# Refining a nanobody against a DUF4286 family protein

The target is a DUF4286 family protein from Lewinella sp. W8.

Target sequence: MSCLILWGKEPTIVGKLSNVRNKPLRMILYEVTVTVTEPQLEEKWLHWMKTVHIPDLLKTGLISSFDVKRLLEVDTLTYCFTYHFPDLRSYEAYREQHAPRLQQDTLDNFPNQLRASRRLFELM

Starting nanobody, numbered sequentially along its chain: EVQLVESGGGLVQAGGSLRLFCAASGFTFSDYIDAWLRQAPGKRREWVALILSDGSTLYADSVKDRFTISRDNAKNTVSLQMNSLKPEDTAIYFCARFAIGRPMLWGQGTQVTVSS

In silico complex, binder last:
Amino acid sequence: MSCLILWGKEPTIVGKLSNVRNKPLRMILYEVTVTVTEPQLEEKWLHWMKTVHIPDLLKTGLISSFDVKRLLEVDTLTYCFTYHFPDLRSYEAYREQHAPRLQQDTLDNFPNQLRASRRLFELM
Amino acid sequence: EVQLVESGGGLVQAGGSLRLFCAASGFTFSDYIDAWLRQAPGKRREWVALILSDGSTLYADSVKDRFTISRDNAKNTVSLQMNSLKPEDTAIYFCARFAIGRPMLWGQGTQVTVSS
Repeated sequence: MSCLILWGKEPTIVGKLSNVRNKPLRMILYEVTVTVTEPQLEEKWLHWMKTVHIPDLLKTGLISSFDVKRLLEVDTLTYCFTYHFPDLRSYEAYREQHAPRLQQDTLDNFPNQLRASRRLFELM
Repeated sequence: EVQLVESGGGLVQAGGSLRLFCAASGFTFSDYIDAWLRQAPGKRREWVALILSDGSTLYADSVKDRFTISRDNAKNTVSLQMNSLKPEDTAIYFCARFAIGRPMLWGQGTQVTVSS
């Protein structure tokens, strides 16, 4: 049950952002928070992230930057991946053309082993 | 402050070779990925080659066996040897560095033009 929540749908941007074709573009931050459910999986998962998943994300050509942080002062092994897109159009291309396959690759390699949540921000 | 500066671009005949360099200055991390990407006129920027923190390399299918990425940690440089160049390789080439805990860094780009 809880594992189905880990792969929730990509956030959808609604409202006025879709109407700013001629306005200054703002960066979009796509944040994925991942908790590793069993400590012994952390090393294998981080290795896969570094050698397979992050390279696949970079190969889309849509990401201008990213950072990875580990959550401190908690009992969980929780990481935050924030992917920076130069504009909304780049994020939408990622969501429509790449995200389903990339998310399925994670599920195929780590079934029921990760919990994830996703948020979307505009950098003001 | 870390900066990436590309060099080595230019005009070359089809079938020829060029070597691109990317000099990194400032602070470095031990766990980062270096990359070359390119952007041809009217096309999306595409990745070309990656060198991972453990030294392993990955290439786009279009350049595999023709291009070689390498890294010199002592000089803090990344290079791209490009052999058997084709007109389709004409693009602005960018180096990039990804480090966990840091925003991605980009160079300003260097032009490569391959004439037939």

All structures here are computed, and every binding outcome is judged from a predicted interface rather than measured.

## Candidate 1: L58E

L58E, in the binder's CDR2, is predicted to strengthen binding. The starting nanobody has no reliable placement on the target, whereas this candidate docks with E58 forming a salt bridge to target K59. A carboxylate probably helps by offering that lysine a charged partner, which leucine cannot do. This becomes the current lead.

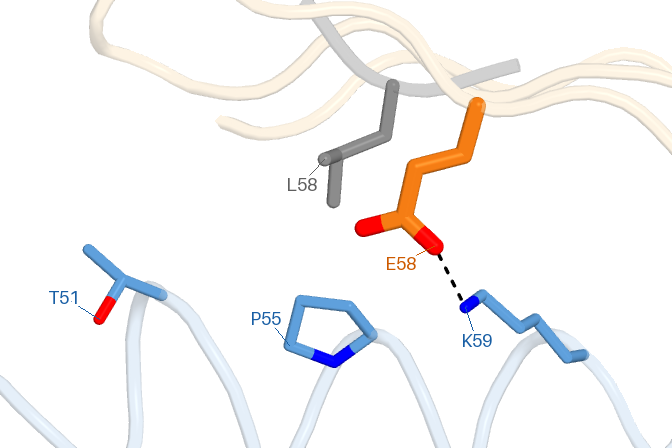
L58E with the old side chain in gray, the new one in orange, and target T51, P55 and K59 in blue. These views use one predicted model apiece and draw its polar contacts as dashes; the description keeps to bonds found in a majority of the models.

## Candidate 2: P103L/M104I

With P103L/M104I in CDR3, predicted binding is reduced. In the current lead, P103 grazes target F66, and M104 rests against target L58, S65 and F66. The candidate has no dependable pose and is dropped. Branched isoleucine may fit less well than flexible methionine, or losing proline may alter the loop.

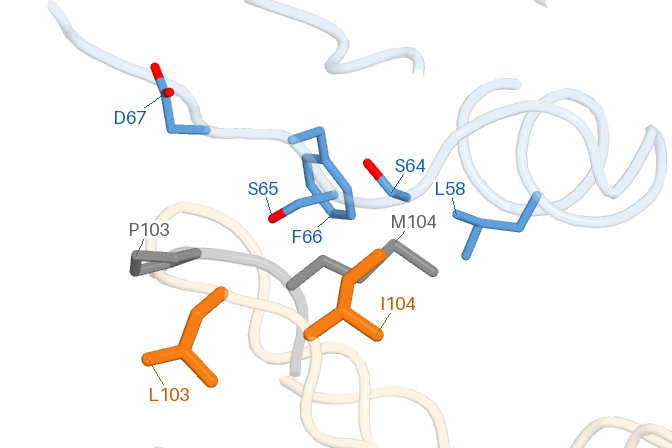
P103L/M104I beside target L58, S64, S65, F66 and D67.

## Candidate 3: L50Q/M104V

L50Q/M104V is predicted to weaken binding greatly. Binder L50, in CDR2, lies against target P55 and K59 in the current lead. Glutamine makes that position polar while valine shortens the reach of position 104, and either could explain why docking becomes uncertain.

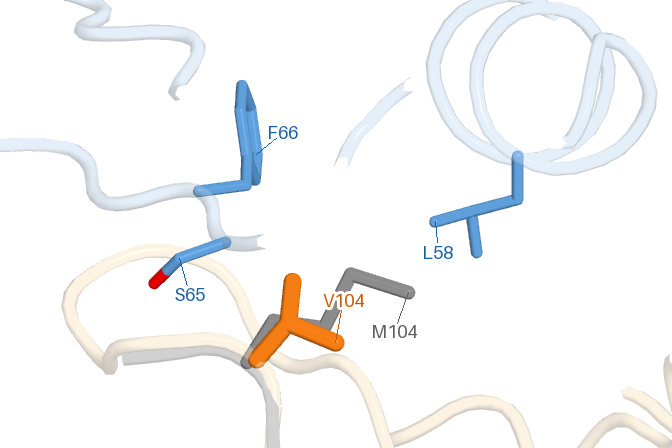
M104V overlaid on the earlier pose, with target L58, S65 and F66.

## Candidate 4: A99S

A99S, in CDR3, leaves predicted binding essentially unchanged. Neither side chain makes a lasting target contact, so the added hydroxyl appears to have nothing to engage there. The current lead keeps alanine.

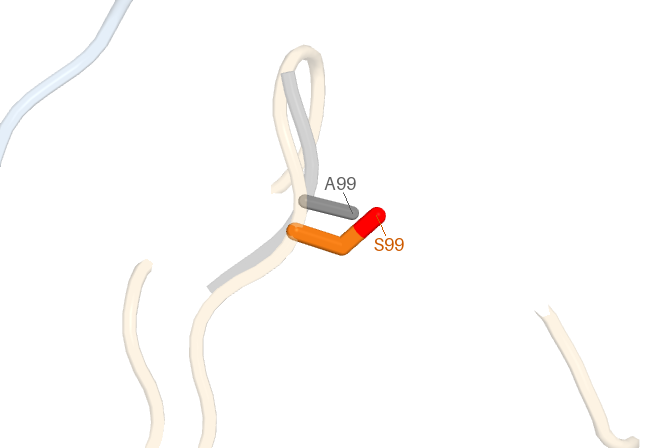
A99S, with no target residue near enough to be drawn.

## Candidate 5: F98Y/M104Y

Predicted binding falls with the CDR3 pair F98Y/M104Y. In the current lead, F98 sits against target I54 and F66, sharing the latter with binder M104. The candidate cannot be placed reliably, perhaps because this nonpolar patch poorly accommodates a hydroxyl at 98 or a bulky ring at 104.

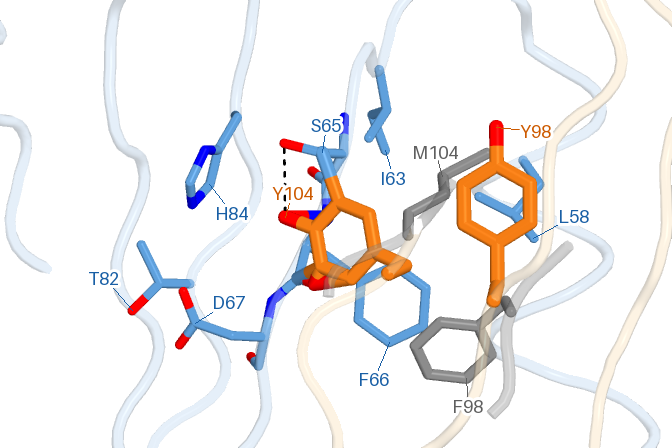
F98Y/M104Y among target residues including L58, I63, S65 and F66.

## Candidate 6: E58I/I100L

E58I/I100L sharply reduces predicted binding. The first replacement removes the charge that pairs with target K59, and the second reshapes a CDR3 side chain that meets target K50, I54 and V68. No convincing pose remains. The lost salt bridge is a plausible cause, although this pair does not separate the two effects.

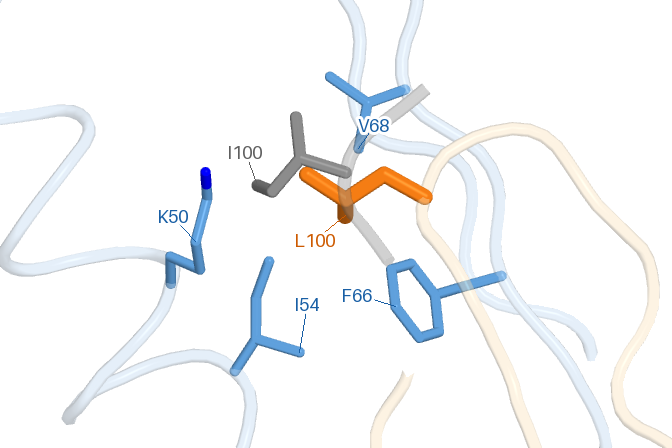
I100L near target K50, I54, F66 and V68.

## Candidate 7: F98Q

On its own, F98Q is predicted to weaken binding severely. The ring that lay against target I54 and F66 gives way to a polar amide, and the nanobody loses its defined placement. This suggests that hydrophobic packing at binder position 98 is central to the interface.

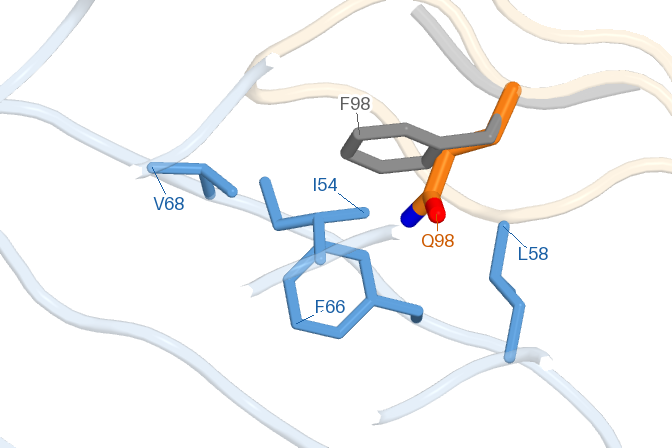
F98Q superimposed on the earlier pose, with target I54, L58, F66 and V68.

## Candidate 8: D31L/R102D

Predicted binding is greatly reduced by D31L/R102D. In the current lead, D31 of CDR1 lies along target K50 and forms a salt bridge with it, while R102 of CDR3 only brushes target F66. The candidate's uncertain docking could reflect the missing salt bridge, the charge reversal at 102, or both.

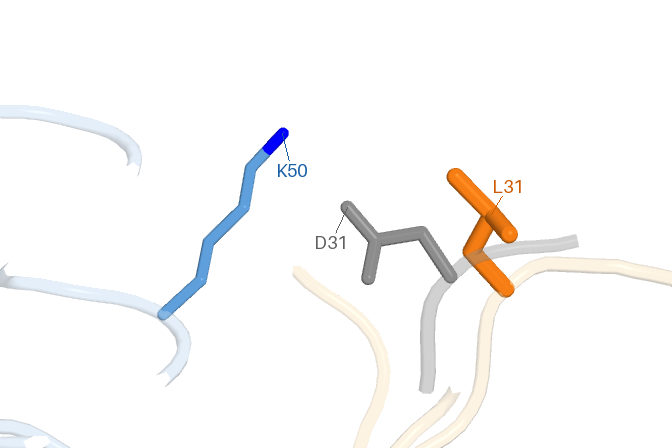
D31L next to target K50.

## Candidate 9: I33E/G101I

I33E/G101I is predicted to weaken binding. In CDR1, position 33 trades contact with target P55 for packing and a salt bridge with target K50. In CDR3, position 101 loses its faint contact with target V68. The pose shifts, with binder F98 gaining target P55 and binder L50 leaving target K59. A new salt bridge evidently need not outweigh the rearrangement that accompanies it.

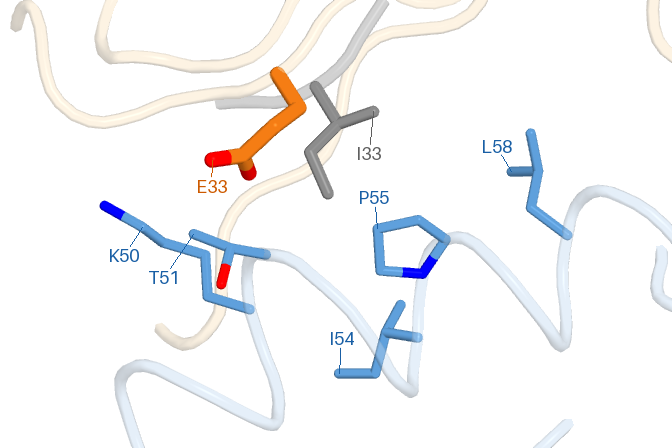
I33E with target K50, T51, I54, P55 and L58.

## Candidate 10: L50Y/E58D

L50Y/E58D brings a large drop in predicted binding. Both original residues engage target K59, one by packing and one by charge, and the candidate has no trustworthy pose. Tyrosine may crowd the site, or aspartate may be too short to preserve the salt bridge.

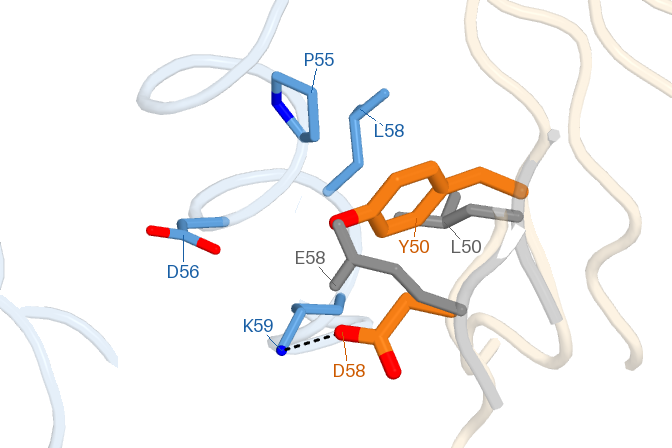
L50Y/E58D beside target P55, D56, L58 and K59.

## Candidate 11: I100H

Predicted binding is reduced with I100H alone. Isoleucine fits against target K50, I54 and V68, whereas histidine leaves the docking unresolved. A flat, polar ring is probably a poorer match for these largely aliphatic surfaces.

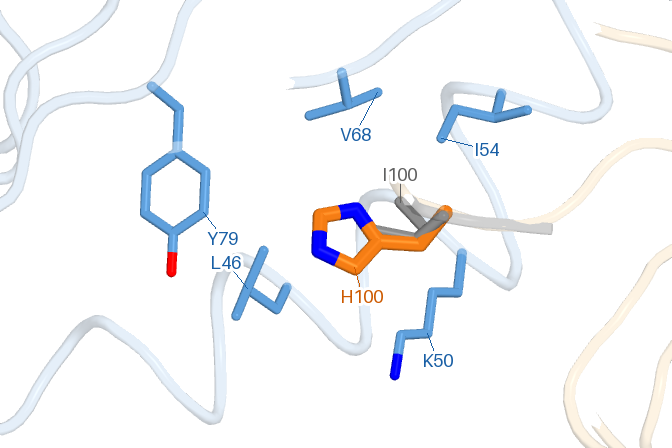
I100H laid over the earlier pose, with target L46, K50, I54, V68 and Y79.

## Candidate 12: L50K/F98I

L50K/F98I is predicted to weaken binding substantially. Lysine puts a positive charge where leucine met target P55 and K59, and isoleucine removes the ring facing target I54 and F66. With no reliable pose, charge repulsion and lost packing both remain possible explanations.

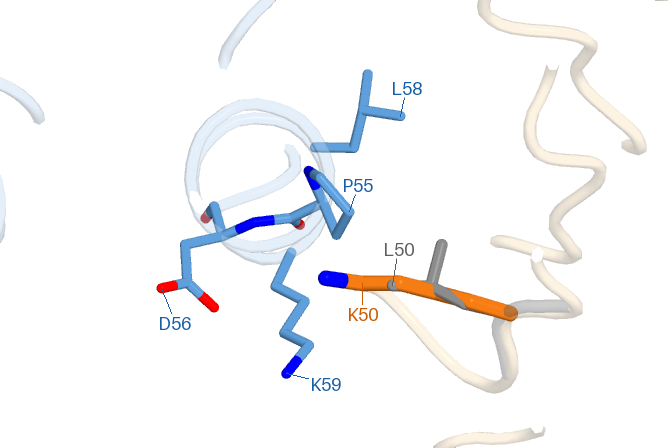
L50K overlaid on the earlier pose, with target P55, D56, L58 and K59.

## Candidate 13: L50R

L50R by itself greatly reduces predicted binding. Leucine's packing against target P55 and K59 gives way to an uncertain placement, so a change at this position alone can disrupt the modelled interface. Arginine's length and charge probably suit it poorly to a spot beside lysine. The current lead still carries only L58E.

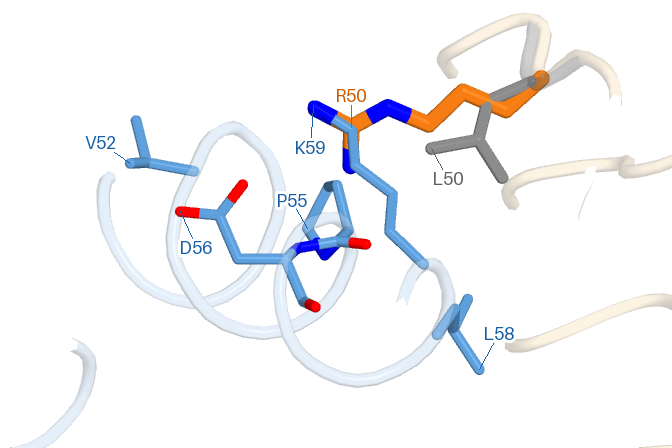
L50R superimposed on the earlier pose, with target V52, P55, D56, L58 and K59.

## Candidate 14: S56R/I100L

Predicted binding is improved by S56R/I100L. In CDR2, S56 has no persistent contact, while arginine just reaches target T51. Binder L100 retains contact with target K50 and V68 but lacks isoleucine's contact with I54. These small differences do not clearly explain the gain. Both replacements join L58E in the current lead.

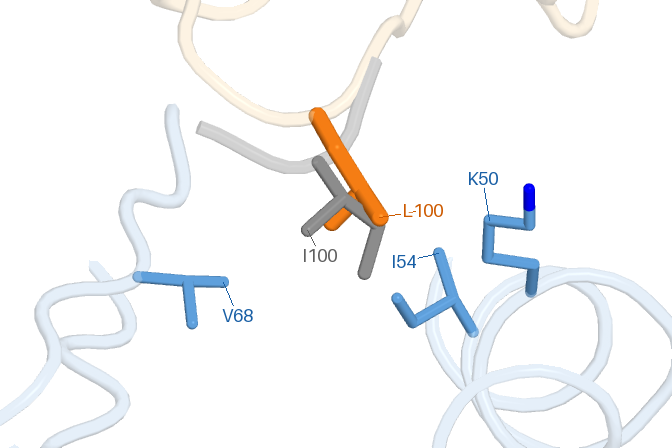
I100L with target K50, I54 and V68.

## Candidate 15: I33T/P103G

I33T/P103G is predicted to strengthen binding greatly. In the preceding lead, I33 presses against target I54, P55 and L58, whereas threonine only skims target K50. Binder P103 lightly touches target S65 and F66, and glycine keeps just the latter. Target P55 gains contact with binder F98 and loses binder L50 and L52.

A smaller residue at 33 and a more flexible CDR3 may let F98 settle against the target helix, though neither replacement can be credited alone. Both enter the current lead.

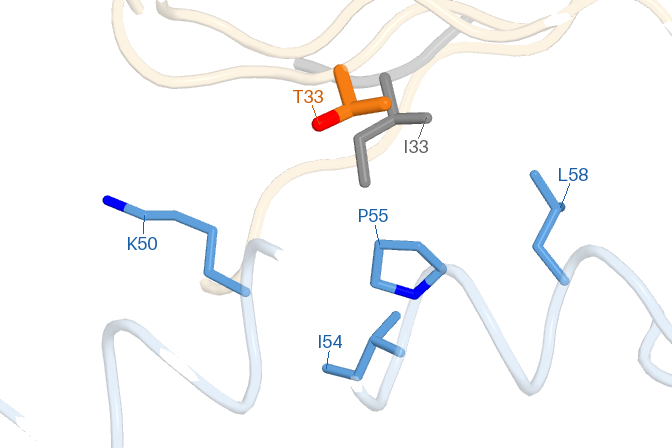
I33T near target K50, I54, P55 and L58.

## Candidate 16: L100I

Predicted binding is about the same after the reversion L100I. Leucine now contacts only target K50, and isoleucine adds target I54 and V68 without apparent benefit. Either aliphatic side chain seems adequate in this setting, and the current lead retains L100.

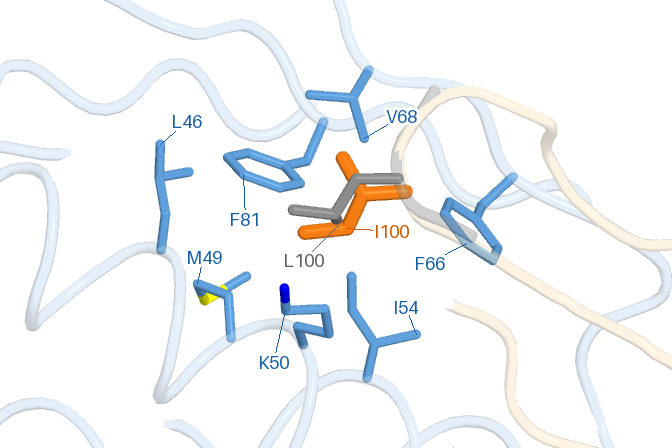
L100I among target residues including L46, K50, I54 and V68.

## Candidate 17: L50E/R56N

With L50E/R56N, predicted binding falls steeply. Binder E50 forms a salt bridge with target K59 in place of leucine's packing, N56 loses the light contact with target T51, and L100 gains target L46. Since binder E58 already pairs with that lysine in the current lead, a second acid may be worth less than nonpolar cover. Losing R56 may also contribute.

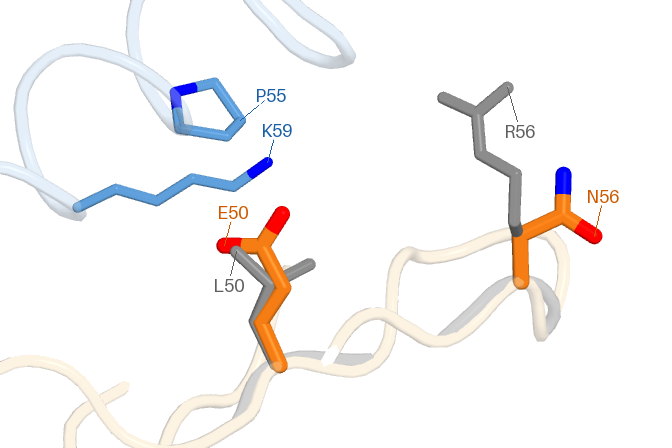
L50E/R56N near target P55 and K59, with the old binder laid onto the new pose.

## Candidate 18: F98Y/G103S

F98Y/G103S is predicted to weaken binding markedly. Tyrosine keeps phenylalanine's contacts with target I54, P55, L58 and F66, but binder positions 103 and 104 both lose contact with target F66. A hydroxyl in nonpolar surroundings may be costly, or serine may disfavor a loop shape that glycine allows.

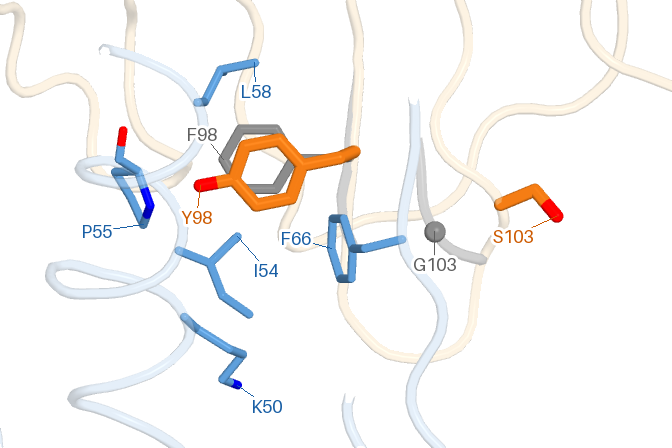
F98Y/G103S with target K50, I54, P55, L58 and F66.

## Candidate 19: F98Y/G103H

F98Y/G103H strongly reduces predicted binding. Binder Y98 holds target I54, L58 and F66 but loses P55, and H103 lacks glycine's slight contact with target F66. Every candidate containing F98Y fares worse, which casts suspicion on the hydroxyl, but each also carries another replacement.

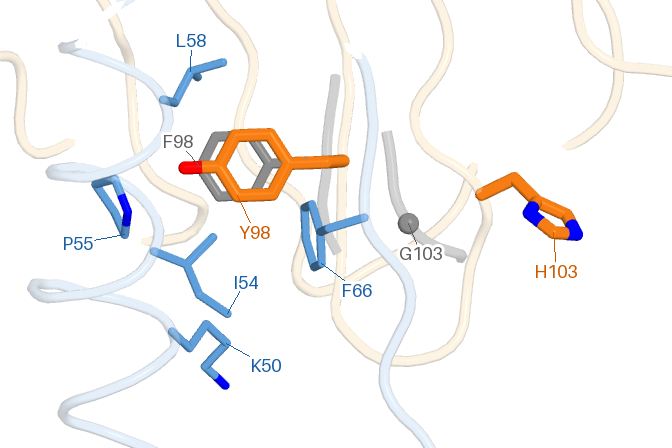
F98Y/G103H beside target K50, I54, P55, L58 and F66.

## The resulting design: I33T/S56R/L58E/I100L/P103G

Candidate 15 is the best design overall, with predicted binding greatly improved over the start and a confidently modelled interface.

Final sequence: EVQLVESGGGLVQAGGSLRLFCAASGFTFSDYTDAWLRQAPGKRREWVALILSDGRTEYADSVKDRFTISRDNAKNTVSLQMNSLKPEDTAIYFCARFALGRGMLWGQGTQVTVSS

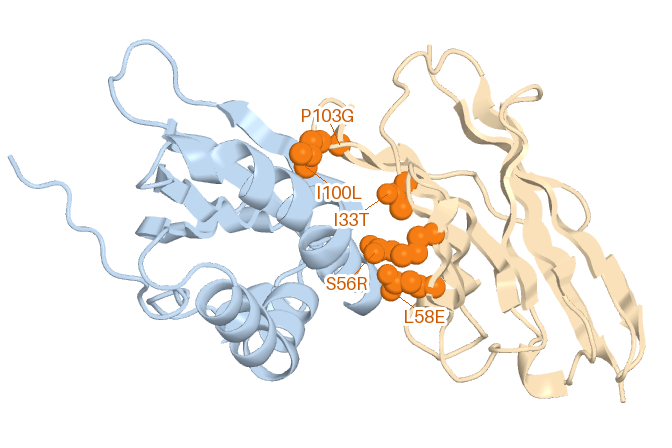
The whole final complex, with the target in pale blue, the binder in pale orange and the side chains changed from the start as orange spheres.

## What this target wants from a binder

The predictions favor a hydrophobic center with acidic partners for the target's nearby lysines. Binder F98 covers target I54, P55 and L58 on a helix and F66 on a strand, while binder M104 meets target L58, I63, S65 and F66. Binder D31 pairs with target K50 and E58 with target K59. Each lysine also receives nonpolar packing: K50 from binder L100, for which isoleucine serves about as well, and K59 from binder L50 and W47.

Binder L52 rests on target T51. In the framework, R44 lies against target L62, and R45 and W106 hydrogen-bond to the backbone of target I63 and S64, respectively. The preferences of these positions are untested.

The predictions also favor T33 together with G103, and R56 together with L100, although positions 33, 56 and 103 make little direct contact. They argue against glutamine at 98, arginine at 50 and histidine at 100. Evidence from paired replacements further cautions against removing the acid at 31, changing E58, or replacing L50, F98 or M104, even when doing so adds a salt bridge.